# Reading a nanobody interface on a phage tail protein

The target is a phage tail protein, or perhaps one domain of it. Phage tails help these viruses attach to bacteria. This is the chain used here:

Target sequence: MVDTFKIYKGQTEVVSGTSPLTITGMEPNTSVPAGEYQVTRVVNGKESERVDIPAFKTLSIAVTGLEFSPKTSTADAGAAGSRQITATVLPENATNKKVNYDISPVTEGLAVSETGNITWTEAVPAGVYTTTGTTEDGKKTAQHTLTLNNQA

The binder is a nanobody, a single antibody domain that reaches its target mostly through three loops, CDR1 to CDR3. Residues are numbered sequentially along each chain. The first template is this one:

Starting binder sequence: QVQLVESGGGLVQPGGSLRLSCAASGFTVSTYDVGWFRQDPGKEREFVAALRGSDGTPAYADSVKGRFTISRDNAKNTLYLQMNNPKPEDTAVYYCARVALIGGFYSPLFADYWGQGTQVTVSS

In silico complex, binder last:
């Protein structure tokens, strides 16, 4: 039977178990000074004196996915308009949620903002236009399709 | 009783190689985290390399990564440190220790048993 350990923040036991023993529930990408957490070793039910855990920085949380809502929009060509895409970066607590947007085909009067707002002028012809979002971290992608219909 | 005995230290030329051994008794090397630390005179011990007892995963200090390799022989209950391409800054007393991975660290503060140490000198 191997030894067990207890990790404390101040007077509060926050986790216990065998090695490897991690501290959970901390904010990501956060600097923690030495001694803010302490550890004890437990051998045959006897707990040792506390030892300071060295200073550390909590890890960043990587992006695993990107989703758009809505995935499609429609409008009539011949009038200016706009549509806002809502981007959801997964997991919700990912550290770097930056999304870069691009819209194709390249068309005068058609653009997408850094916040996912598609805009077009009355000069943009009827057609199908695809906005692609790409996460800065992990290069995860999602697409939205704008269809501008002909007026009858 | 737990005991750790290092051997294999000595003089080595830069770019050469040296293998350190740590014979363990009183416990099984494959059930505990075991590793190597080193110390210059007047300084604190610093982490070099360790093997995780639960799955054998190695960890290395950045200063030795790619040059040193930690391994174990479970039949001999022995831990090894293969030191390839040593540099003068690797000169130190090397200690074998039974340790733990706590909060993402192998720290000398988390070791409960130490060997006597073996001197490694890399000629300048």
């Amino acid at each position: 039977m191997v030894d067990t350990f207890k990790i404390y923040k101040g007077q509060t036991e926050v986790v216990s178990g065998t090695s490897p023993l991690t501290i959970t529930g901390m904010e990501p990408n956060t600097s923690v000074p030495a001694g803010e957490y302490q550890v004890t070793r437990v051998v045959n039910g006897k707990e040792s004196e506390r030892v300071d855990i060295p200073a550390f920085k909590t890890l960043s949380i990587a992006v695993t996915g990107l989703e758009f809502s809505p995935k499609t929009s429609t409008a009539d060509a011949g009038a200016a308009g706009s549509r806002q895409i809502t981007a959801t970066v997964l997991p919700e607590n990912a550290t770097n949620k930056k999304v870069n947007y691009d819209i194709s085909p390249v068309t005068e009067g058609l653009a997408v903002s850094e916040t996912g707002n598609i805009t077009w002028t009355e000069a943009v012809p009827a057609g199908v236009y695809t906005t692609t979002g790409t996460t800065e971290d992990g290069k995860k992608t999602a697409q939205h399709t704008l269809t501008l219909n002909n007026q009858a | 009783q737990v005991q750790l005995v290092e051997s294999g230290g000595g003089l080595v030329q830069p770019g050469g190689s040296l293998r350190l051994s740590c014979a363990a008794s009183g416990f099984t090397v494959s059930t505990y985290d075991v590793g190597w630390f080193r110390q210059d005179p007047g300084k604190e011990r610093e982490f070099v390399a360790a093997l995780r007892g639960s799955d054998g995963t190695p960890a290395y200090a950045d200063s030795v990564k790619g040059r040193f390799t930690i391994s174990r022989d479970n039949a001999k209950n022995t831990l090894y440190l293969q030191m390839n391409n040593p540099k003068p800054e690797d000169t130190a007393v090397y200690y074998c220790a039974r340790v733990a991975l706590i909060g993402g660290f192998y720290s000398p503060l988390f070791a409960d048993y130490w060997g006597q140490g073996t001197q490694v000198t890399v000629s300048s």

The site on the target is largely greasy. Strand residues F5, I7, V39 and F56 form a nonpolar surface with I53 and V51 from a neighboring loop. To one side lie S19, P20 and L21, where polar groups are also on offer. Charge sits at D3 and R41. The template's CDR3 covers most of this surface, while CDR1 and CDR2 reach the S19 and P20 side.

The structures and binding effects described here are plausible, but all are computed and none is measured.

## CDR1, facing S19

What happens when an acid in CDR1 becomes a large aromatic? The swap is D33→F. In the template, the binder's D33 hydrogen-bonds to the target's S19. With phenylalanine there, predicted affinity decreases sharply, and the template stays. The model finds no dependable placement for F33. A likely reason is that its side chain cannot form a hydrogen bond to replace the lost one.

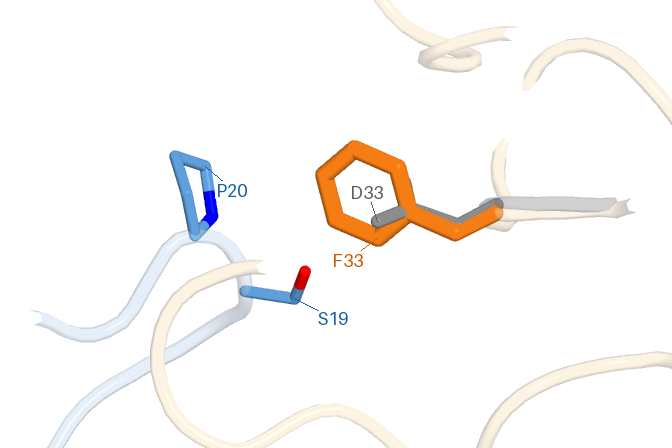
Close-up of D33→F laid onto the template's pose, near target residues S19 and P20; the old side chain is gray, the new one orange and the target's residues blue. Throughout, dashed lines are the polar contacts of just the one model drawn; the text counts only contacts that most of the models share.

## CDR3, along the greasy strands

Can a small residue gain a hydroxyl where it meets an aromatic ring? A100→S tests this in CDR3, where the binder's A100 rests against the target's F5. The predicted effect is negative, so alanine remains. S100 has no trustworthy modelled contacts, but a polar group facing F5 is probably a poorer match than a plain methyl.

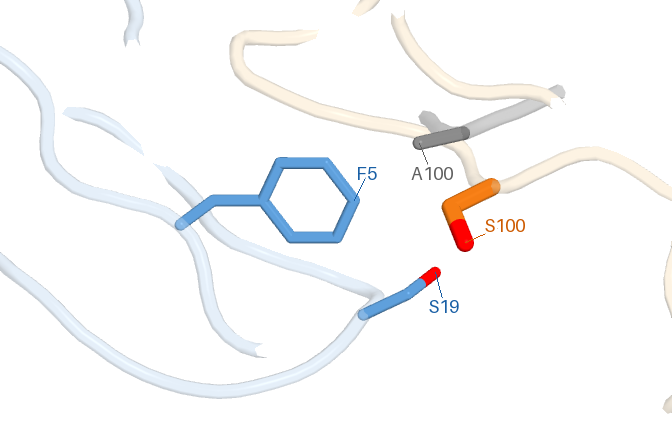
Close-up of A100→S, with target residues F5 and S19.

How much does one methylene matter in the middle of CDR3? The swap is I102→V. The binder's I102 sits among the target's F5, I7, V39 and I53. The predicted effect is close to neutral, and the template is kept. V102 still meets F5, I7 and V39, and trades I53 for L21. Around it, D33 loses its bond to S19, and F110 gives up V51 and its backbone hydrogen bond to R41 but gains F5. The backbones of L109 and A111 now bond to R41 instead. Valine is also greasy and branched, which probably helps it stand in.

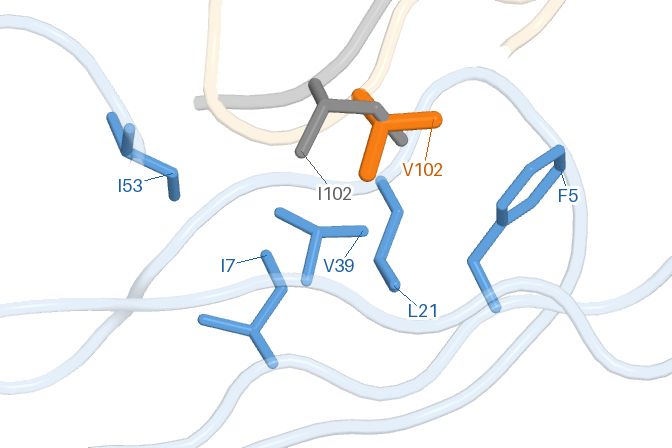
Close-up of I102→V, with target residues F5, I7, L21, V39 and I53.

What if three CDR3 positions change together? This variant combines L101→S, F110→L and D112→W. In the template, L101 packs against the target's P20 and makes backbone hydrogen bonds to S19 and L21. F110 covers V39, V51 and I53, with a backbone bond to R41. D112 forms a salt bridge with R41, though it also lies near the like-charged D3. The modelled interface deteriorates badly, and none of the three is carried forward. No new contact can be trusted. The loss of the salt bridge and of L101's greasy side chain may both contribute, but the variant cannot separate them.

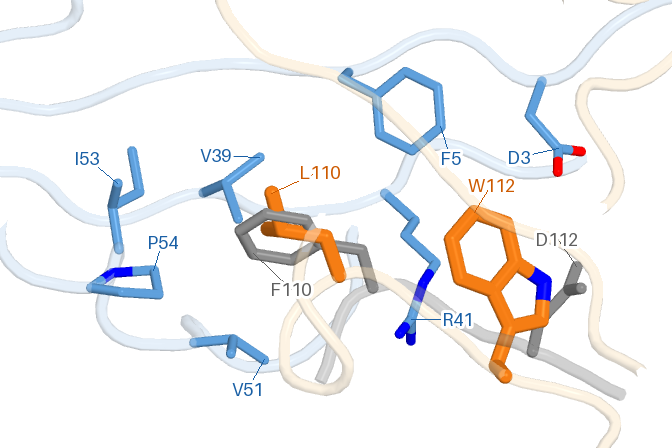
Close-up of D112→W and F110→L, with target residues D3, F5, V39, R41, V51, I53 and P54.

Does position 102 ask only for greasiness, or for a shape too? I102→M replaces a branched side chain with a long, unbranched one, at the same spot against the target's F5, I7, V39 and I53. Predicted affinity drops steeply, and isoleucine stays. M102 has no reliable pose. Since methionine is also nonpolar, shape is the likelier issue.

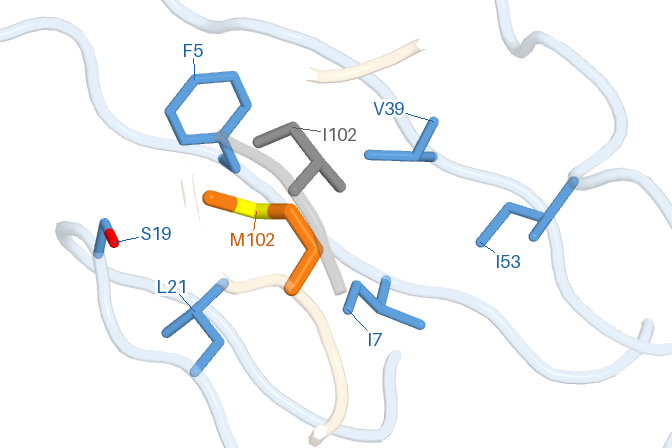
Close-up of I102→M, with target residues F5, I7, S19, L21, V39 and I53.

Would a bigger side chain cover more of the loop near V51? The swap is L109→W, and the binder's L109 packs against the target's V51. The modelled interface deteriorates, and leucine is retained. W109's position is uncertain, but tryptophan may simply be too bulky here.

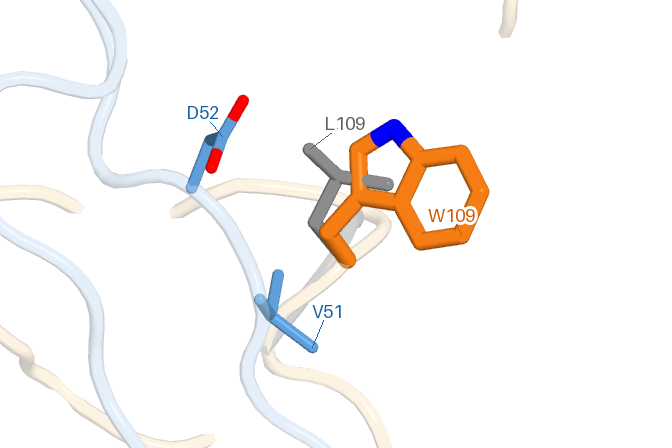
Close-up of L109→W laid onto the template's pose, near target residues V51 and D52.

What does a positive charge do at the edge of CDR3? R98→V removes one. In the template, the binder's R98 makes only slight contact with the target's D3. Without it, predicted affinity decreases, and the arginine stays. V98 has no well-defined contacts of its own. Losing a charge opposite to that of D3 is a plausible cause.

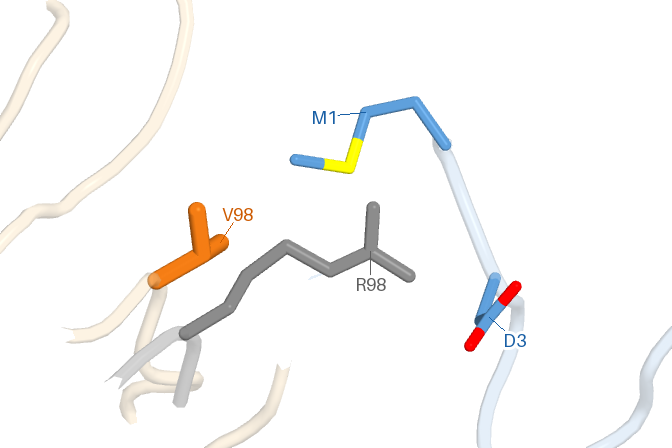
Close-up of R98→V, with target residues M1 and D3.

## CDR2, over P20

How does P20 respond when its neighbor loses a charge? The swap is R52→L in CDR2, where the binder's R52 lies against the target's P20. The predicted effect is positive, so L52 enters the template. The listed contact is the same as before, with P20. A nonpolar side chain is probably the more natural partner for proline.

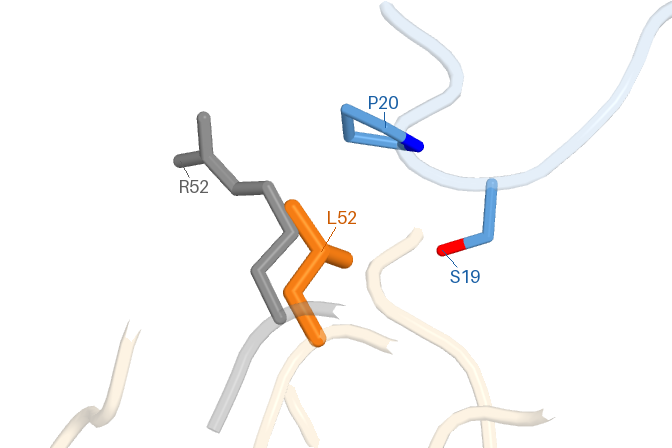
Close-up of R52→L, with target residues S19 and P20.

## CDR3 again, from V51 to the strands

What if position 109 turns acidic? L109→E puts a negative charge where the binder's L109 packs against the target's V51. Predicted affinity increases, and E109 joins L52 in the template. The new side chain still packs against V51, so the contacts do not explain the gain.

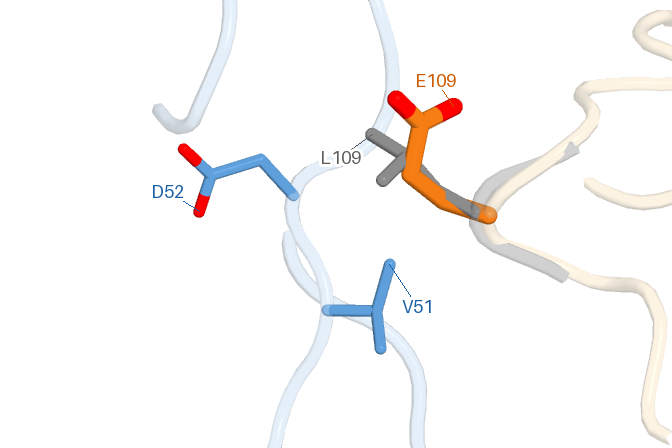
Close-up of L109→E, with target residues V51 and D52.

Can three side chains be reshaped at once? This variant makes G103→A, S107→I and F110→L. G103 offers a backbone hydrogen bond to the target's L21, S107 only grazes P54, and F110 covers V39, V51 and I53 while its backbone bonds to R41. The modelled interface improves, and all three swaps are carried forward. A103 keeps the bond to L21 and adds contacts with I23 and I53. I107 now packs against I53 and P54. L110 holds V39, V51 and the R41 bond, but exchanges I53 for F5. Extra greasy contact is a reasonable explanation, though how much each swap contributes is unknown.

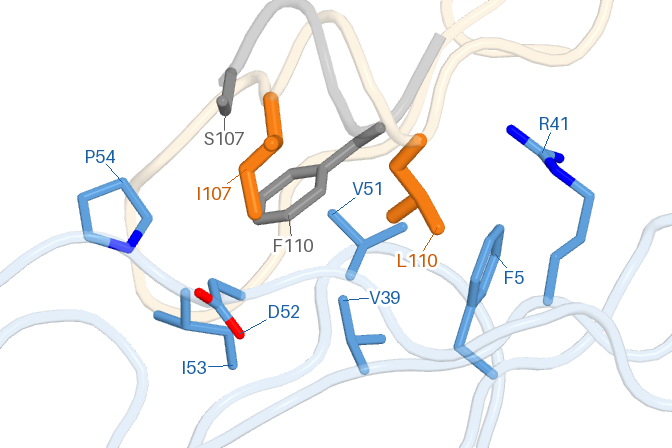
Close-up of F110→L and S107→I, with target residues F5, V39, R41, V51, D52, I53 and P54.

Is leucine special at position 101? L101→M tests another greasy side chain where the binder's L101 packs against the target's P20 and its backbone bonds to S19 and L21. The predicted effect is negligible, and the template does not change. M101 repeats every one of those contacts, which fits the result.

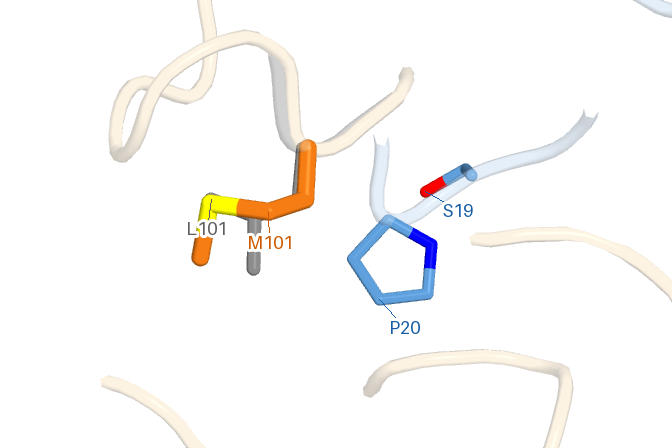
Close-up of L101→M, with target residues S19 and P20.

Could an acid make use of the nearby R41? V99→D introduces one. The binder's V99 has only marginal contact with the target's R41. Predicted affinity falls heavily, and valine stays. Opposite charges might have been expected to help, but D99 has no settled pose, and the contacts leave the result unexplained.

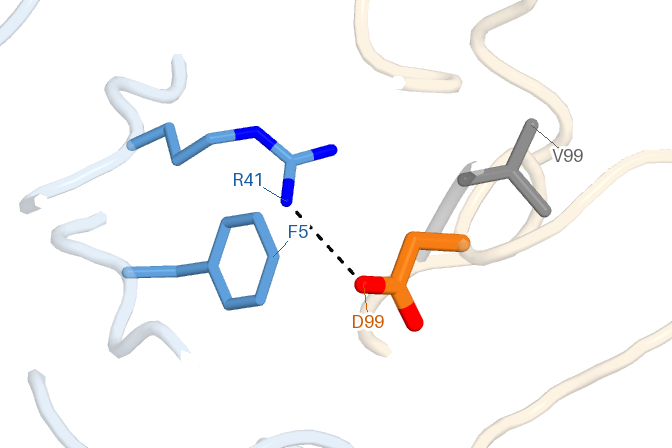
Close-up of V99→D, with target residues F5 and R41.

What if the residue at 102 becomes small and polar? The swap is I102→S. In the current template, the binder's I102 touches the target's F5, I7, L21, V39 and I53. The modelled interface deteriorates severely, and isoleucine remains. S102 keeps only a backbone hydrogen bond to L21, and the whole binder shifts. D33 and the backbone of L101 lose their bonds to S19, and L52 moves from P20 to the target's L59, while Y32 packs against S19 and P20. Serine is probably too small and too polar to fill this greasy site.

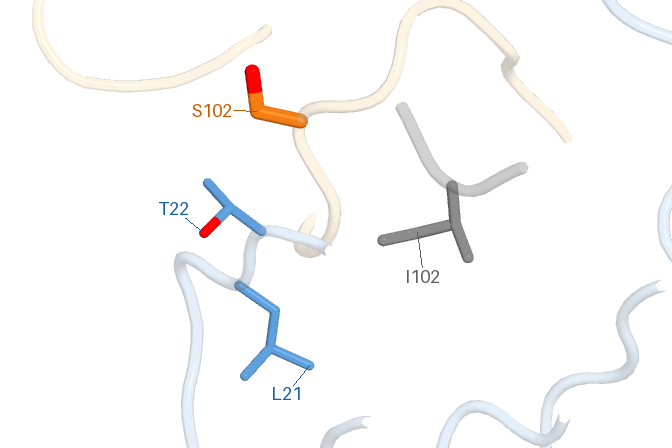
Close-up of I102→S, with the old binder laid onto the new pose and target residues L21 and T22.

## CDR2 and CDR3, at the margins and the middle

Does a large aromatic in CDR2 find anything to hold? S54→F replaces a serine that hardly meets the target's P20. The predicted effect is essentially nil, and serine is kept. F54 makes no lasting contact with the target, which would explain why so large a change matters so little.

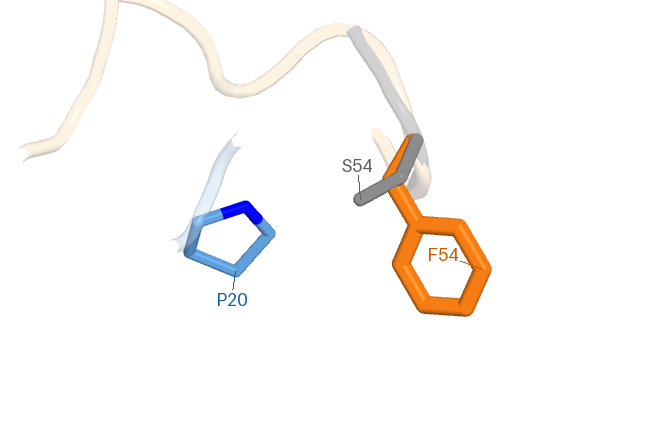
Close-up of S54→F, with target residue P20.

Would an aromatic ring with a hydroxyl suit position 110? The swap is L110→Y. The binder's L110 packs against the target's F5, V39 and V51, with a backbone bond to R41. Predicted affinity decreases, and leucine stays. Y110 keeps V39, V51 and the R41 bond but loses F5, and both I102 and I107 lose I53. The larger, more polar side chain probably disturbs the greasy packing around it.

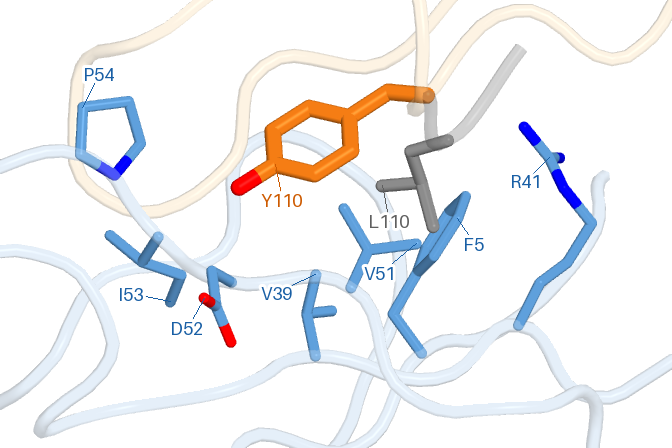
Close-up of L110→Y, with target residues F5, V39, R41, V51, D52, I53 and P54.

And if position 54 has almost no side chain at all? S54→G strips away the serine's slight contact with the target's P20. The predicted effect is again about neutral, and the template holds. G54 has no stable contact either, so this position probably lies at the edge of the interface.

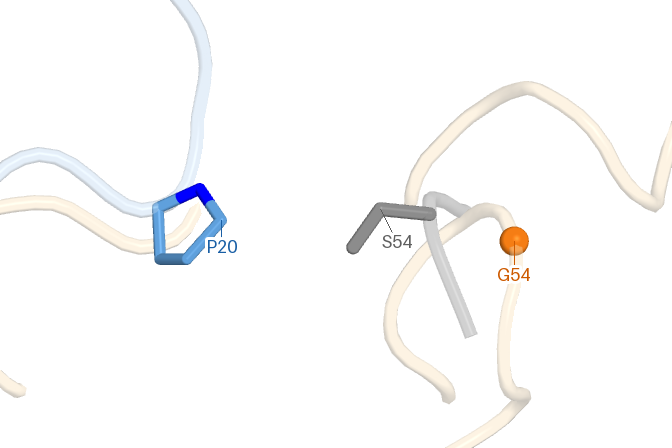
Close-up of S54→G, with target residue P20.

## CDR1 once more

Can a flexible greasy side chain serve at position 33? D33→M removes the acid that hydrogen-bonds to the target's S19. The modelled interface deteriorates greatly, and the aspartate stays. M33 has no reliable pose. Like phenylalanine, methionine has no side-chain hydrogen bond to offer S19, which probably counts against both.

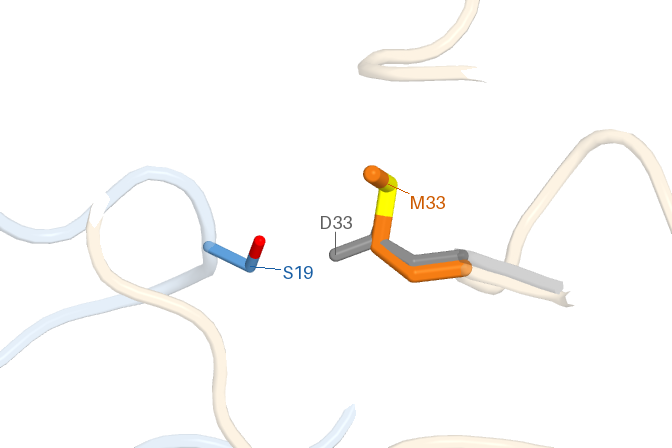
Close-up of D33→M laid onto the template's pose, near target residue S19.

## The final template

The best design is therefore the template carrying R52→L, L109→E, G103→A, S107→I and F110→L. Its predicted affinity is far higher than that of the starting binder.

Final binder sequence: QVQLVESGGGLVQPGGSLRLSCAASGFTVSTYDVGWFRQDPGKEREFVAALLGSDGTPAYADSVKGRFTISRDNAKNTLYLQMNNPKPEDTAVYYCARVALIAGFYIPELADYWGQGTQVTVSS

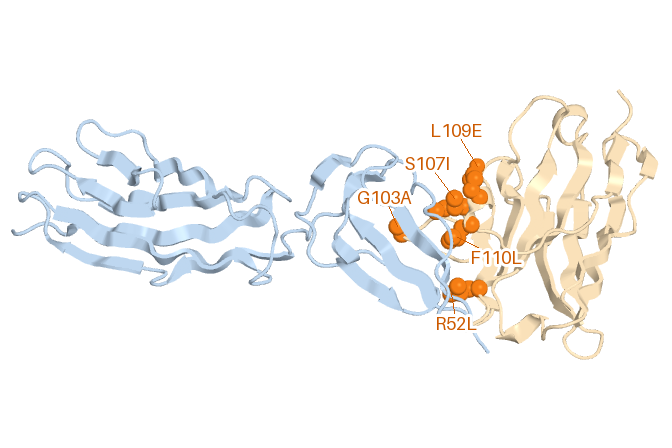
The whole final complex, with the target in pale blue, the binder in pale orange and the side chains that differ from the start as orange spheres.

## What this target wants from a binder

The predictions favor a greasy CDR3 center framed by a few well-placed polar groups. Position 102 carries much of the interface and needs a branched, nonpolar side chain: isoleucine or valine, not methionine or serine. Position 100 favors small and nonpolar over polar. At 110, leucine is preferred to tyrosine, but its advantage over phenylalanine was seen only alongside other swaps, as were the benefits of A103 and I107.

Near S19 and P20, keep the aspartate at 33, since both greasy replacements are predicted to be costly. Place a nonpolar side chain at 52. Leucine and methionine serve equally at 101.

Around the charged residues, keep R98 near the target's D3 and avoid an acid at 99. D112 pairs with R41, but its replacement was tried only in a group, so its own weight is uncertain. At 109, glutamate is favored over leucine and tryptophan is disfavored, for reasons the contacts do not settle. Position 54 appears free to vary, so effort is better spent elsewhere.